The target was PepK, a protein from Sulfolobaceae, and the sequence used may represent one domain of it: MEKGLESIIKKALLEILEIYFGNSKTEKDFDKIYEDVKDSFGYARLDNIRKQLGMTEEQFYGRFREHIMKNYELIQGGQEGMILHGVLYGIIKKR

The starting binder was an antibody Fv: VH: QVQLQQSGADLVRPGASVKLSCTASGFTFTNIALHWVKQRPEQGLEWIGRIQLGNGNTKYAPKFQDKATLTADTSSNTAYLQLSSLTSEDTAVYYCGRPNGVDSWGQGTTLTVSS VL: DIVMTQSQKLMSTSVGDRVSITCKASQIIDIFVAWYQQKPGQSPKPLIYLATKRLTGVPDRFTGSGSGTDFTLTINNVQSDDLADYFCLQEDSGSITFGAGTKLELK

Folding the sequences together gives this model.
Amino acid sequence: MEKGLESIIKKALLEILEIYFGNSKTEKDFDKIYEDVKDSFGYARLDNIRKQLGMTEEQFYGRFREHIMKNYELIQGGQEGMILHGVLYGIIKKR
Amino acid sequence: QVQLQQSGADLVRPGASVKLSCTASGFTFTNIALHWVKQRPEQGLEWIGRIQLGNGNTKYAPKFQDKATLTADTSSNTAYLQLSSLTSEDTAVYYCGRPNGVDSWGQGTTLTVSS
Amino acid sequence: DIVMTQSQKLMSTSVGDRVSITCKASQIIDIFVAWYQQKPGQSPKPLIYLATKRLTGVPDRFTGSGSGTDFTLTINNVQSDDLADYFCLQEDSGSITFGAGTKLELK
């Protein structure tokens, strides 16, 4: 019982720390990477920004969904992205 | 309407350095990237790198990382391509440009490296 | 780094024909492909971006297609004005690499 509870608490703490690591990246960090990786027409892949930030898909889209929706146009395509009404949006352009 | 005017043709000796310029006229702009491209007849087009005029950030093709230096002077709306340790392989036409519009490239600068 | 291969160096055609110029990327680059035209003695000129989108002023006889690694520029109803070198390029992470080019000439 005591060992089982300790293991559950340790796992929960590790998960909380991983969330905090994901949330340490700011909207400025996102925008700075976007400016570096966008093409000459302003298009960038979301997975490329995520990988350069060093974030998992869950961390990245959980942290930045609202920022992306507010400040960027979503373009259908890419290998990963946000799914809205069954459509994959993995490419963005700044509004 | 922005136009890009490049510096004139240059003849230099091997081992020297040269600084080519590209001046924007018309409106100037802070979030504009200027790209530099090398063209030799046998080699086609080679991307050298780009510089973002608003913040000075640069990105280089690996082949040019130790050959080229991109700088900009926003007060004069001029971008510069410096090429070092020149060899005959650097003989080419060099274009500066913005890829996102028709007629958004300069006229080219012919560089000749000869003994 | 990403290599863009244009396997056709020279293509001969006739006015009114349909020509397809191909380009292959060494890795998946989605749709981050552009096509440039260069006429003798002139600066390069963009035609197509995002694999399929024409720039303003480009005639609709120029069409781009493809995604992933395989891309095509198609010129329908070729005109003498279309004699040029055609380059594909990728811009998948803010860096550019060009294909070696395809020269289009009349028979």

Residues are numbered sequentially along each chain rather than by an antibody scheme. Binder residues carry the prefix VH or VL, and all others belong to the target. Every structure and binding outcome described here was computed, not measured.

The site centred on a target loop containing D39, S40, F41, Y43, A44 and R45, flanked by helical E35 and D36 and by I91 on a strand. Initially, VH CDR-H2 faced the two helical acids, VL F32 lay across the loop and I91, and VH H35 and VL E91 hydrogen-bonded to S40. Each step was made on, and compared with, the best design so far, termed the baseline.

## Step 1: VL 92 and 93

Here VL D92Y and VL S93N were examined. Predicted binding was enhanced, and both were carried forward. In CDR-L3, VL Y92 traded a salt bridge with R45 for packing and a backbone hydrogen bond, while VL N93 hydrogen-bonded to R45 instead of N48. Aromatic rings pack well against arginine, which may have helped outweigh the loss of salt bridges from VH R50 and VH K59 to D36.

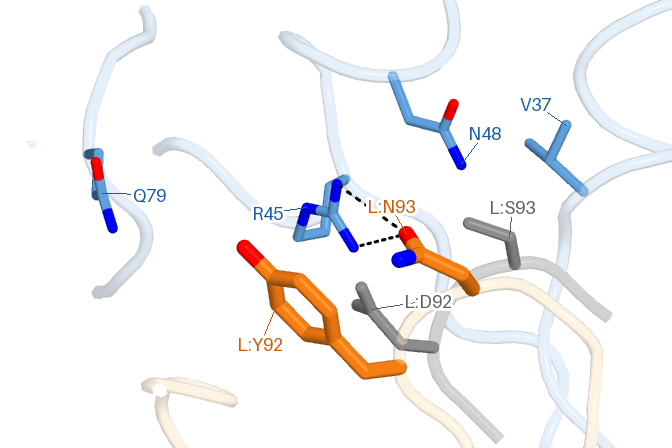
VL D92Y and VL S93N near V37, R45, N48 and Q79, with old side chains in gray, new ones in orange and target residues in blue. The close-ups each come from a single predicted structure, whose polar contacts are dashed; only those that persist from model to model count as bonds in the text.

## Step 2: VH 31 and 35, VL 91

Following VH N31E, VH H35L and VL E91L, predicted binding was greatly reduced, and the complex could not be modelled reliably. VH N31 had made no stable contact, but VH H35 and VL E91 had both hydrogen-bonded to S40. Leucine side chains cannot do so, and may have left that serine without polar partners.

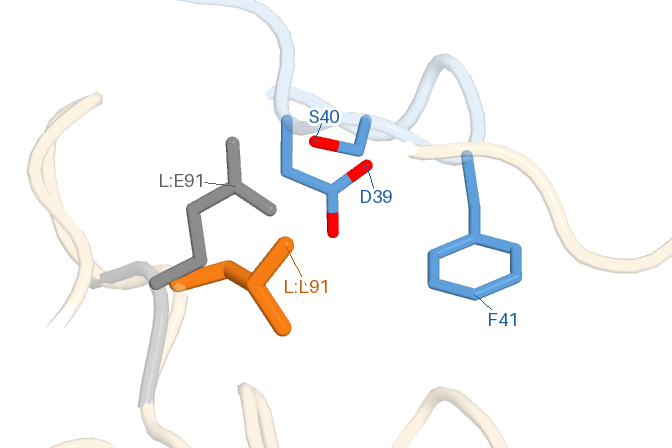
VL E91L, overlaid on the earlier pose, with D39, S40 and F41.

## Step 3: VH 35 and 100, VL 55

The VH H35N, VH N100L and VL L55W changes severely compromised predicted affinity, leaving the binding mode uncertain. VH N100 and VL L55 had both rested against F41, so bulkier replacements may have crowded its ring. The bond from VH H35 to S40 was also at stake, and the effects could not be separated.

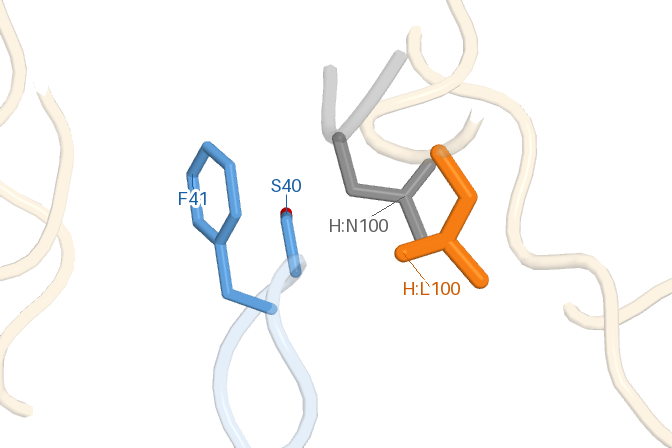
VH N100L, overlaid on the earlier pose, with S40 and F41.

## Step 4: VL 50

Here VL L50Y was examined alone. Predicted binding was sharply diminished, and no dependable arrangement of the complex emerged. VL L50, in CDR-L2, had packed against Y43, where a longer, rigid ring probably did not fit.

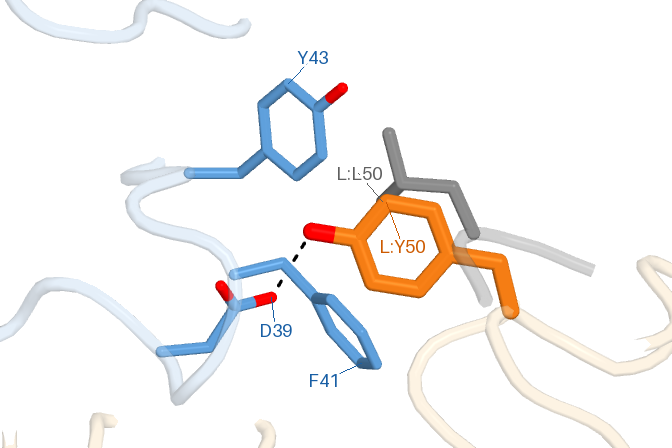
VL L50Y with D39, F41 and Y43.

## Step 5: VL 53

Following VL K53E, predicted binding was reduced. The CDR-L2 lysine had grazed Y43, whereas glutamate made no lasting contact. Lysine's long, cationic side chain may better suit an aromatic ring, particularly near an acidic site.

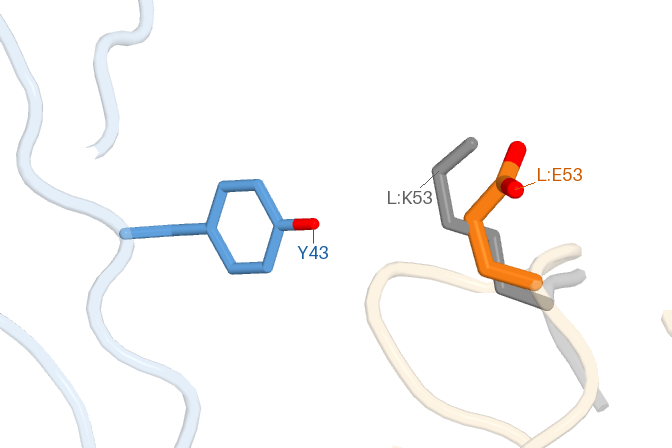
VL K53E with Y43.

## Step 6: VH 50, VL 32 and 91

The VH R50Y, VL F32D and VL E91L changes severely compromised predicted affinity, and the Fv could not be placed with confidence. VH R50 had only brushed D36, but VL F32 had packed against D39, Y43, R45 and I91. Replacing that broad nonpolar surface with a small acid was plausibly costly, as was removing the VL E91 side chain from S40.

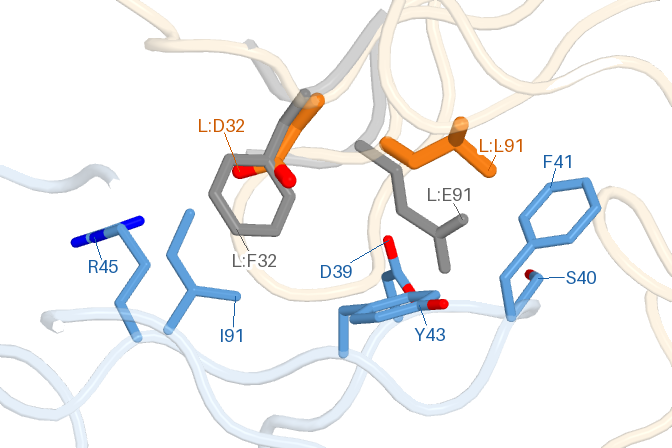
VL F32D and VL E91L, overlaid on the earlier pose, with D39, S40, F41, Y43, R45 and I91.

## Step 7: VH 100, VL 28 and 91

Here VH N100L, VL I28S and VL E91Y were examined. Predicted binding was greatly diminished, with no trustworthy model of the complex. VL I28 had been marginal, just reaching Q79. The other two changes added bulk beside S40 and F41, which may have disrupted the fit around the loop.

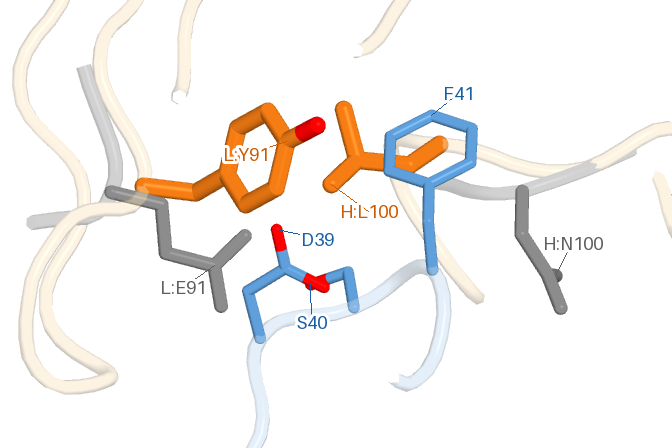
VL E91Y and VH N100L, overlaid on the earlier pose, with D39, S40 and F41.

## Step 8: VH 100

Following VH N100G, predicted binding was enhanced, and the change joined the baseline. Asparagine had packed against F41, whereas glycine only skimmed S40 and F41. Added contact therefore did not explain the gain. Glycine may have relieved crowding or let CDR-H3 bend more easily, consistent with the poor results of both variants carrying leucine here.

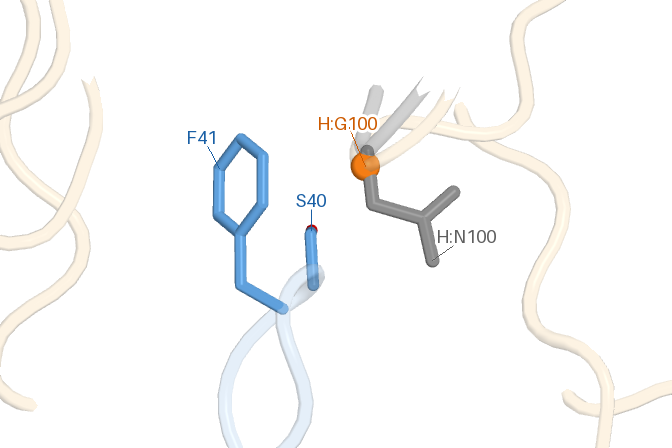
VH N100G with S40 and F41.

## Step 9: VH 31, VL 49 and 92

The VH N31K, VL Y49V and VL Y92A changes severely compromised predicted affinity. VH N31, which hydrogen-bonded to E35 in this baseline, gave way to a lysine that merely brushed K38. Framework VL V49 still packed against F41 and Y43, but VL A92 hardly reached R45. VL F32 also lost its packing on D39 and Y43, and VL L55 on F41, suggesting that removing two rings had loosened the wider interface.

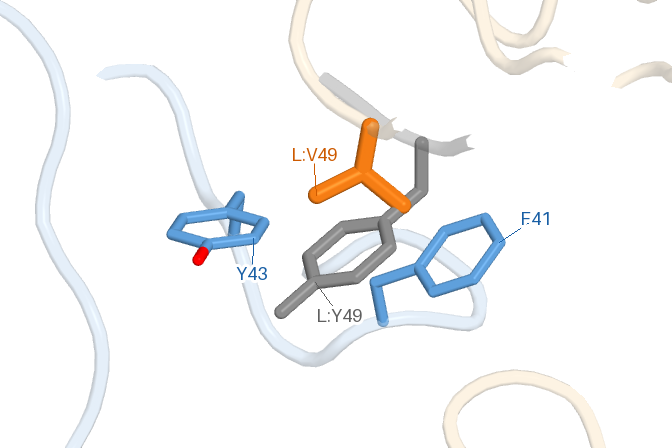
VL Y49V with F41 and Y43.

## Step 10: VH 31, VL 96

Here VH N31D and VL I96R were examined. Predicted binding was diminished. VH D31 lost the hydrogen bond to E35, as might be expected between two acids. VL I96 had lightly touched S40, and arginine extended this only to glancing contacts with K38, D39 and S40. VL P46 gained packing on F41, but VH H35 lost its bond to S40.

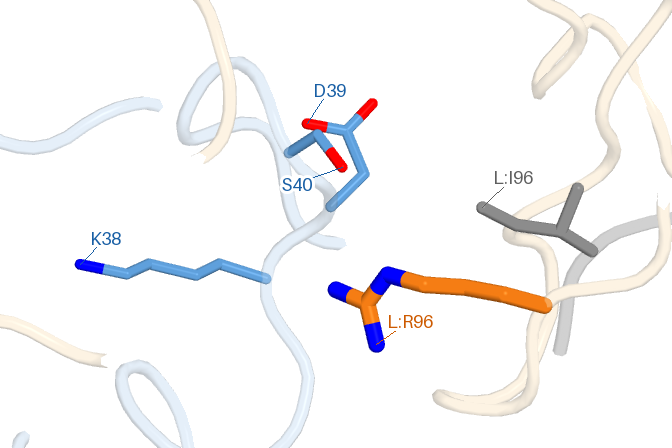
VL I96R with K38, D39 and S40.

## Step 11: VH 57, VL 96

Following VH N57K and VL I96R, predicted binding was reduced. VH K57 gave up a faint contact with D36. VL R96 now hydrogen-bonded to S40, while VH H35 again ceased to. The recurrence suggested that arginine intruded on the groups around S40, although it was never tested alone.

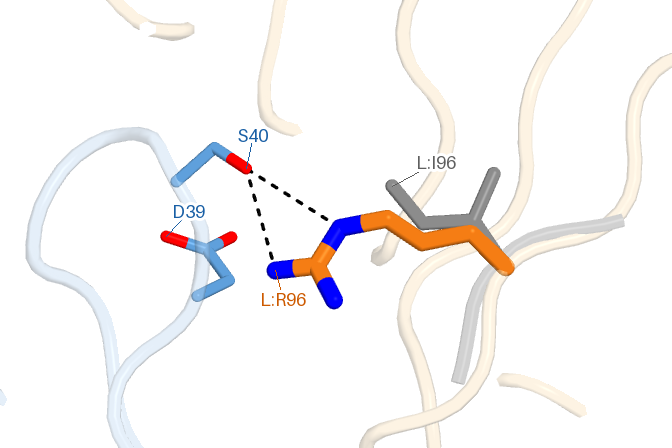
VL I96R with D39 and S40.

## Step 12: VH 99 and 101, VL 31

The VH P99M, VH G101L and VL I31L changes boosted predicted affinity, and all were retained. VH L101 packed against F41 where glycine had made no stable contact, and VL K53 gained packing on Y43. VH M99 touched S40, and VL L31 touched I91, more lightly than their predecessors, with VL L31 also grazing Q76. The new packing may have outweighed the loss of the VH H35 bond to S40 and of VL L55 packing on F41.

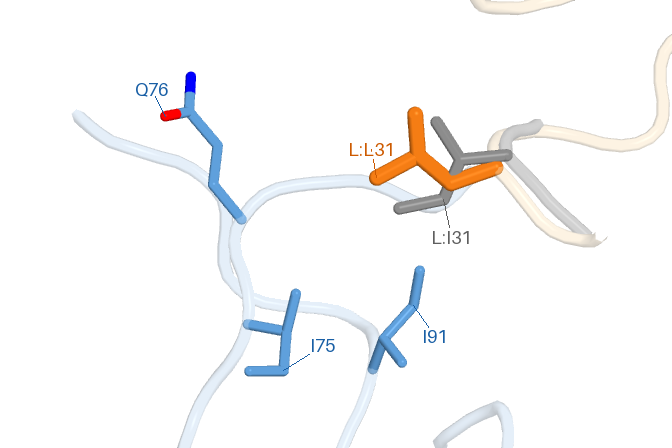
VL I31L with I75, Q76 and I91.

## Step 13: VH 52 and 102, VL 29

Here VH Q52K, VH V102E and VL I29V were examined. Predicted binding was enhanced, and the three entered the baseline. None of the original residues held a stable target contact at this stage, and among the replacements only VH K52 reached the target, lightly, at E35 and D36. Attraction to these acids may have contributed, but such sparse contacts left the gain largely unexplained.

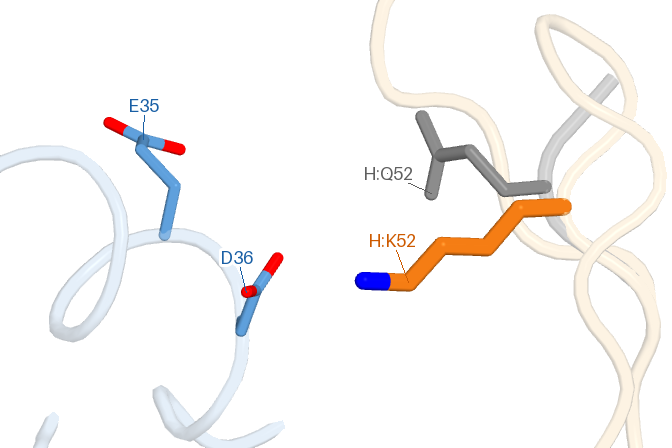
VH Q52K with E35 and D36.

## Step 14: VL 32 and 49

Following VL F32Y and VL Y49Q, predicted binding was greatly reduced. VL Y32 gained a hydrogen bond to the R45 backbone but lost packing on A44 and I91, and VL L31 also lost its packing on I91. VL Q49 still met F41 and Y43, although without a ring. A new salt bridge from VH K52 to D36 and extra contacts with F41 did not compensate, suggesting that the original aromatic fit mattered more.

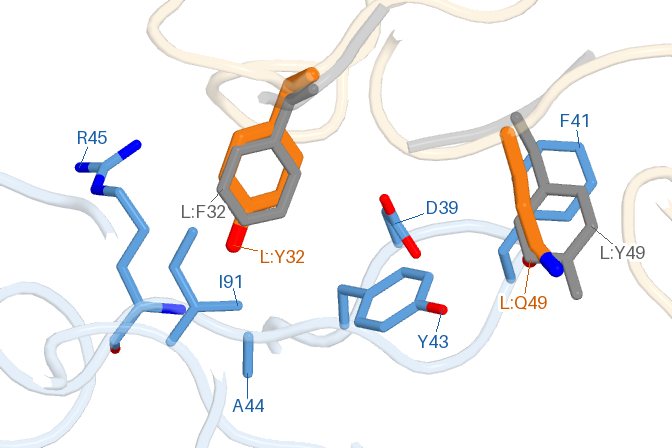
VL F32Y and VL Y49Q with D39, F41, Y43, A44, R45 and I91.

## Step 15: VL 30, 34 and 91

The VL D30Y, VL A34Y and VL E91Q changes severely compromised predicted affinity. Both tyrosines replaced marginal contacts with packing and hydrogen bonds, VL Y30 at G78 and Q79, and VL Y34 at D39 and F41. VL Q91 kept the bonds to S40 while removing a like charge beside D39. Further polar contacts formed elsewhere, but VL L31 lost its packing on I91. The contacts did not account for so large a decline, although the added bulk may have strained the fit.

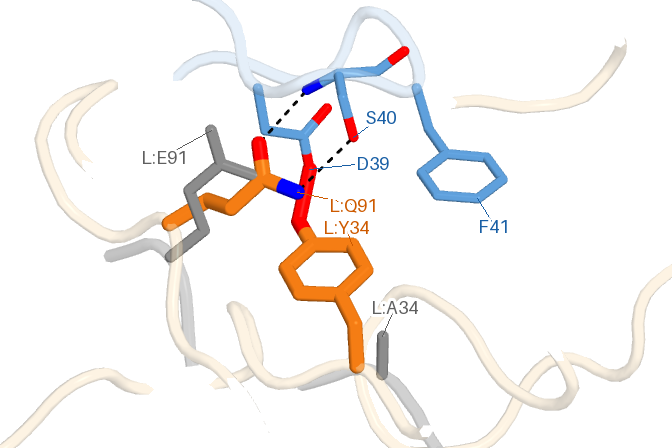
VL E91Q and VL A34Y with D39, S40 and F41.

## Step 16: VH 31 and 101, VL 52

Here VH N31D, VH L101E and VL T52S were examined. Predicted binding was essentially unaffected, and the baseline stood. VH E101 preserved packing on F41 and added a salt bridge to K93, VH D31 lost a slight contact with E35, and VL 52 remained out of contact. VH 101 thus appeared to tolerate a charged side chain that still reached F41.

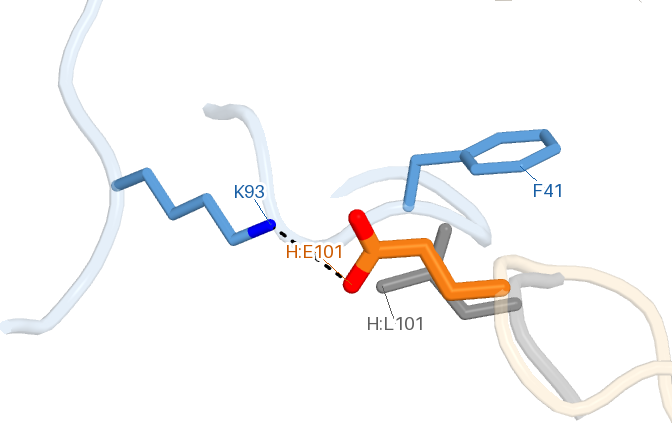
VH L101E with F41 and K93.

## Step 17: VL 92

Following VL Y92W, predicted binding was virtually unaltered, and tyrosine was kept. Tryptophan reproduced both the packing and the backbone hydrogen bond with R45, suggesting that either ring could serve.

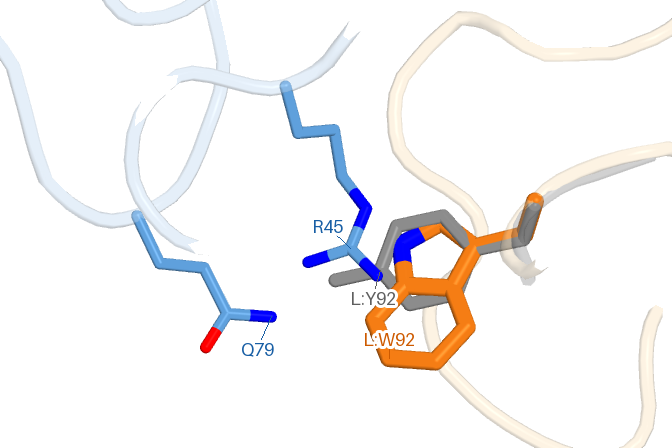
VL Y92W with R45 and Q79.

## Step 18: VH 35, VL 92 and 93

The VH H35L, VL Y92D and VL N93Y changes severely compromised predicted affinity. VH L35 lost the remaining light contact with S40, and VL D92 exchanged packing and a backbone bond for a salt bridge with R45. VL Y93 replaced a hydrogen bond to R45 with packing on R45 and N48 and a bond to D47. VL D30 also formed a salt bridge with R45, while VL L31 lost its packing on I91. In line with step 1, charge pairing seemed a poor substitute for a ring at VL 92, though this was not isolated.

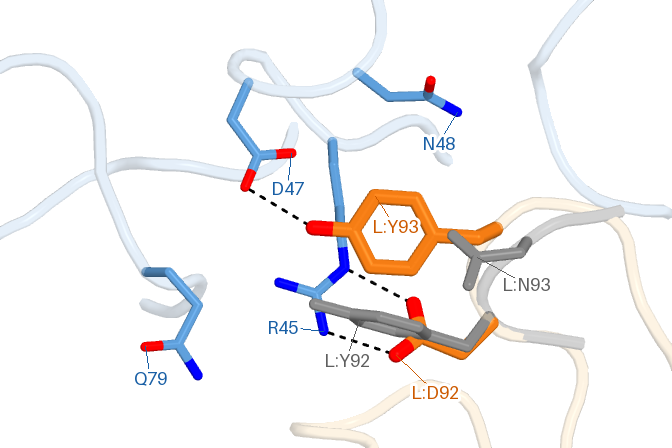
VL Y92D and VL N93Y with R45, D47, N48 and Q79.

## Final design and site preferences

The best design came from step 13: VH: QVQLQQSGADLVRPGASVKLSCTASGFTFTNIALHWVKQRPEQGLEWIGRIKLGNGNTKYAPKFQDKATLTADTSSNTAYLQLSSLTSEDTAVYYCGRMGLEDSWGQGTTLTVSS VL: DIVMTQSQKLMSTSVGDRVSITCKASQIVDLFVAWYQQKPGQSPKPLIYLATKRLTGVPDRFTGSGSGTDFTLTINNVQSDDLADYFCLQEYNGSITFGAGTKLELK

It combined VH Q52K, P99M, N100G, G101L and V102E with VL I29V, I31L, D92Y and S93N. Its interface was modelled with confidence, and its predicted binding was far better than that of the starting Fv.

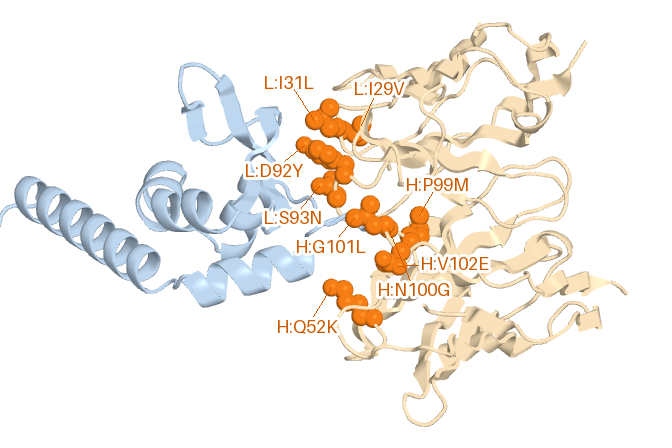
The final complex, with the target in pale blue, the binder in pale orange and side chains that differ from the start as orange spheres.

The predictions favored an interface carried mainly by VL. Phenylalanine at VL 32 spanned D39, Y43, A44, R45 and I91, supported by VL L31 on I91. F41 and Y43 were enclosed by VL Y49, VL L50, VL K53 and VL L55, together with a leucine or glutamate at VH 101 and an adjacent glycine at VH 100. R45 was best matched by an aromatic ring at VL 92 with a hydrogen-bonding asparagine at VL 93. S40 was held by VL E91, and every variant replacing it fared much worse despite its proximity to D39, although each carried other changes.

The clearest things to avoid were tyrosine at VL 50 and glutamate at VL 53. Evidence from combined changes also argued against leucine at VH 100, arginine at VL 96, replacing VH H35, and removing the rings at VL 32, 49 or 92. Overall, the predictions favored close, uncrowded packing around the target loop and I91 over simply adding salt bridges or hydrogen bonds.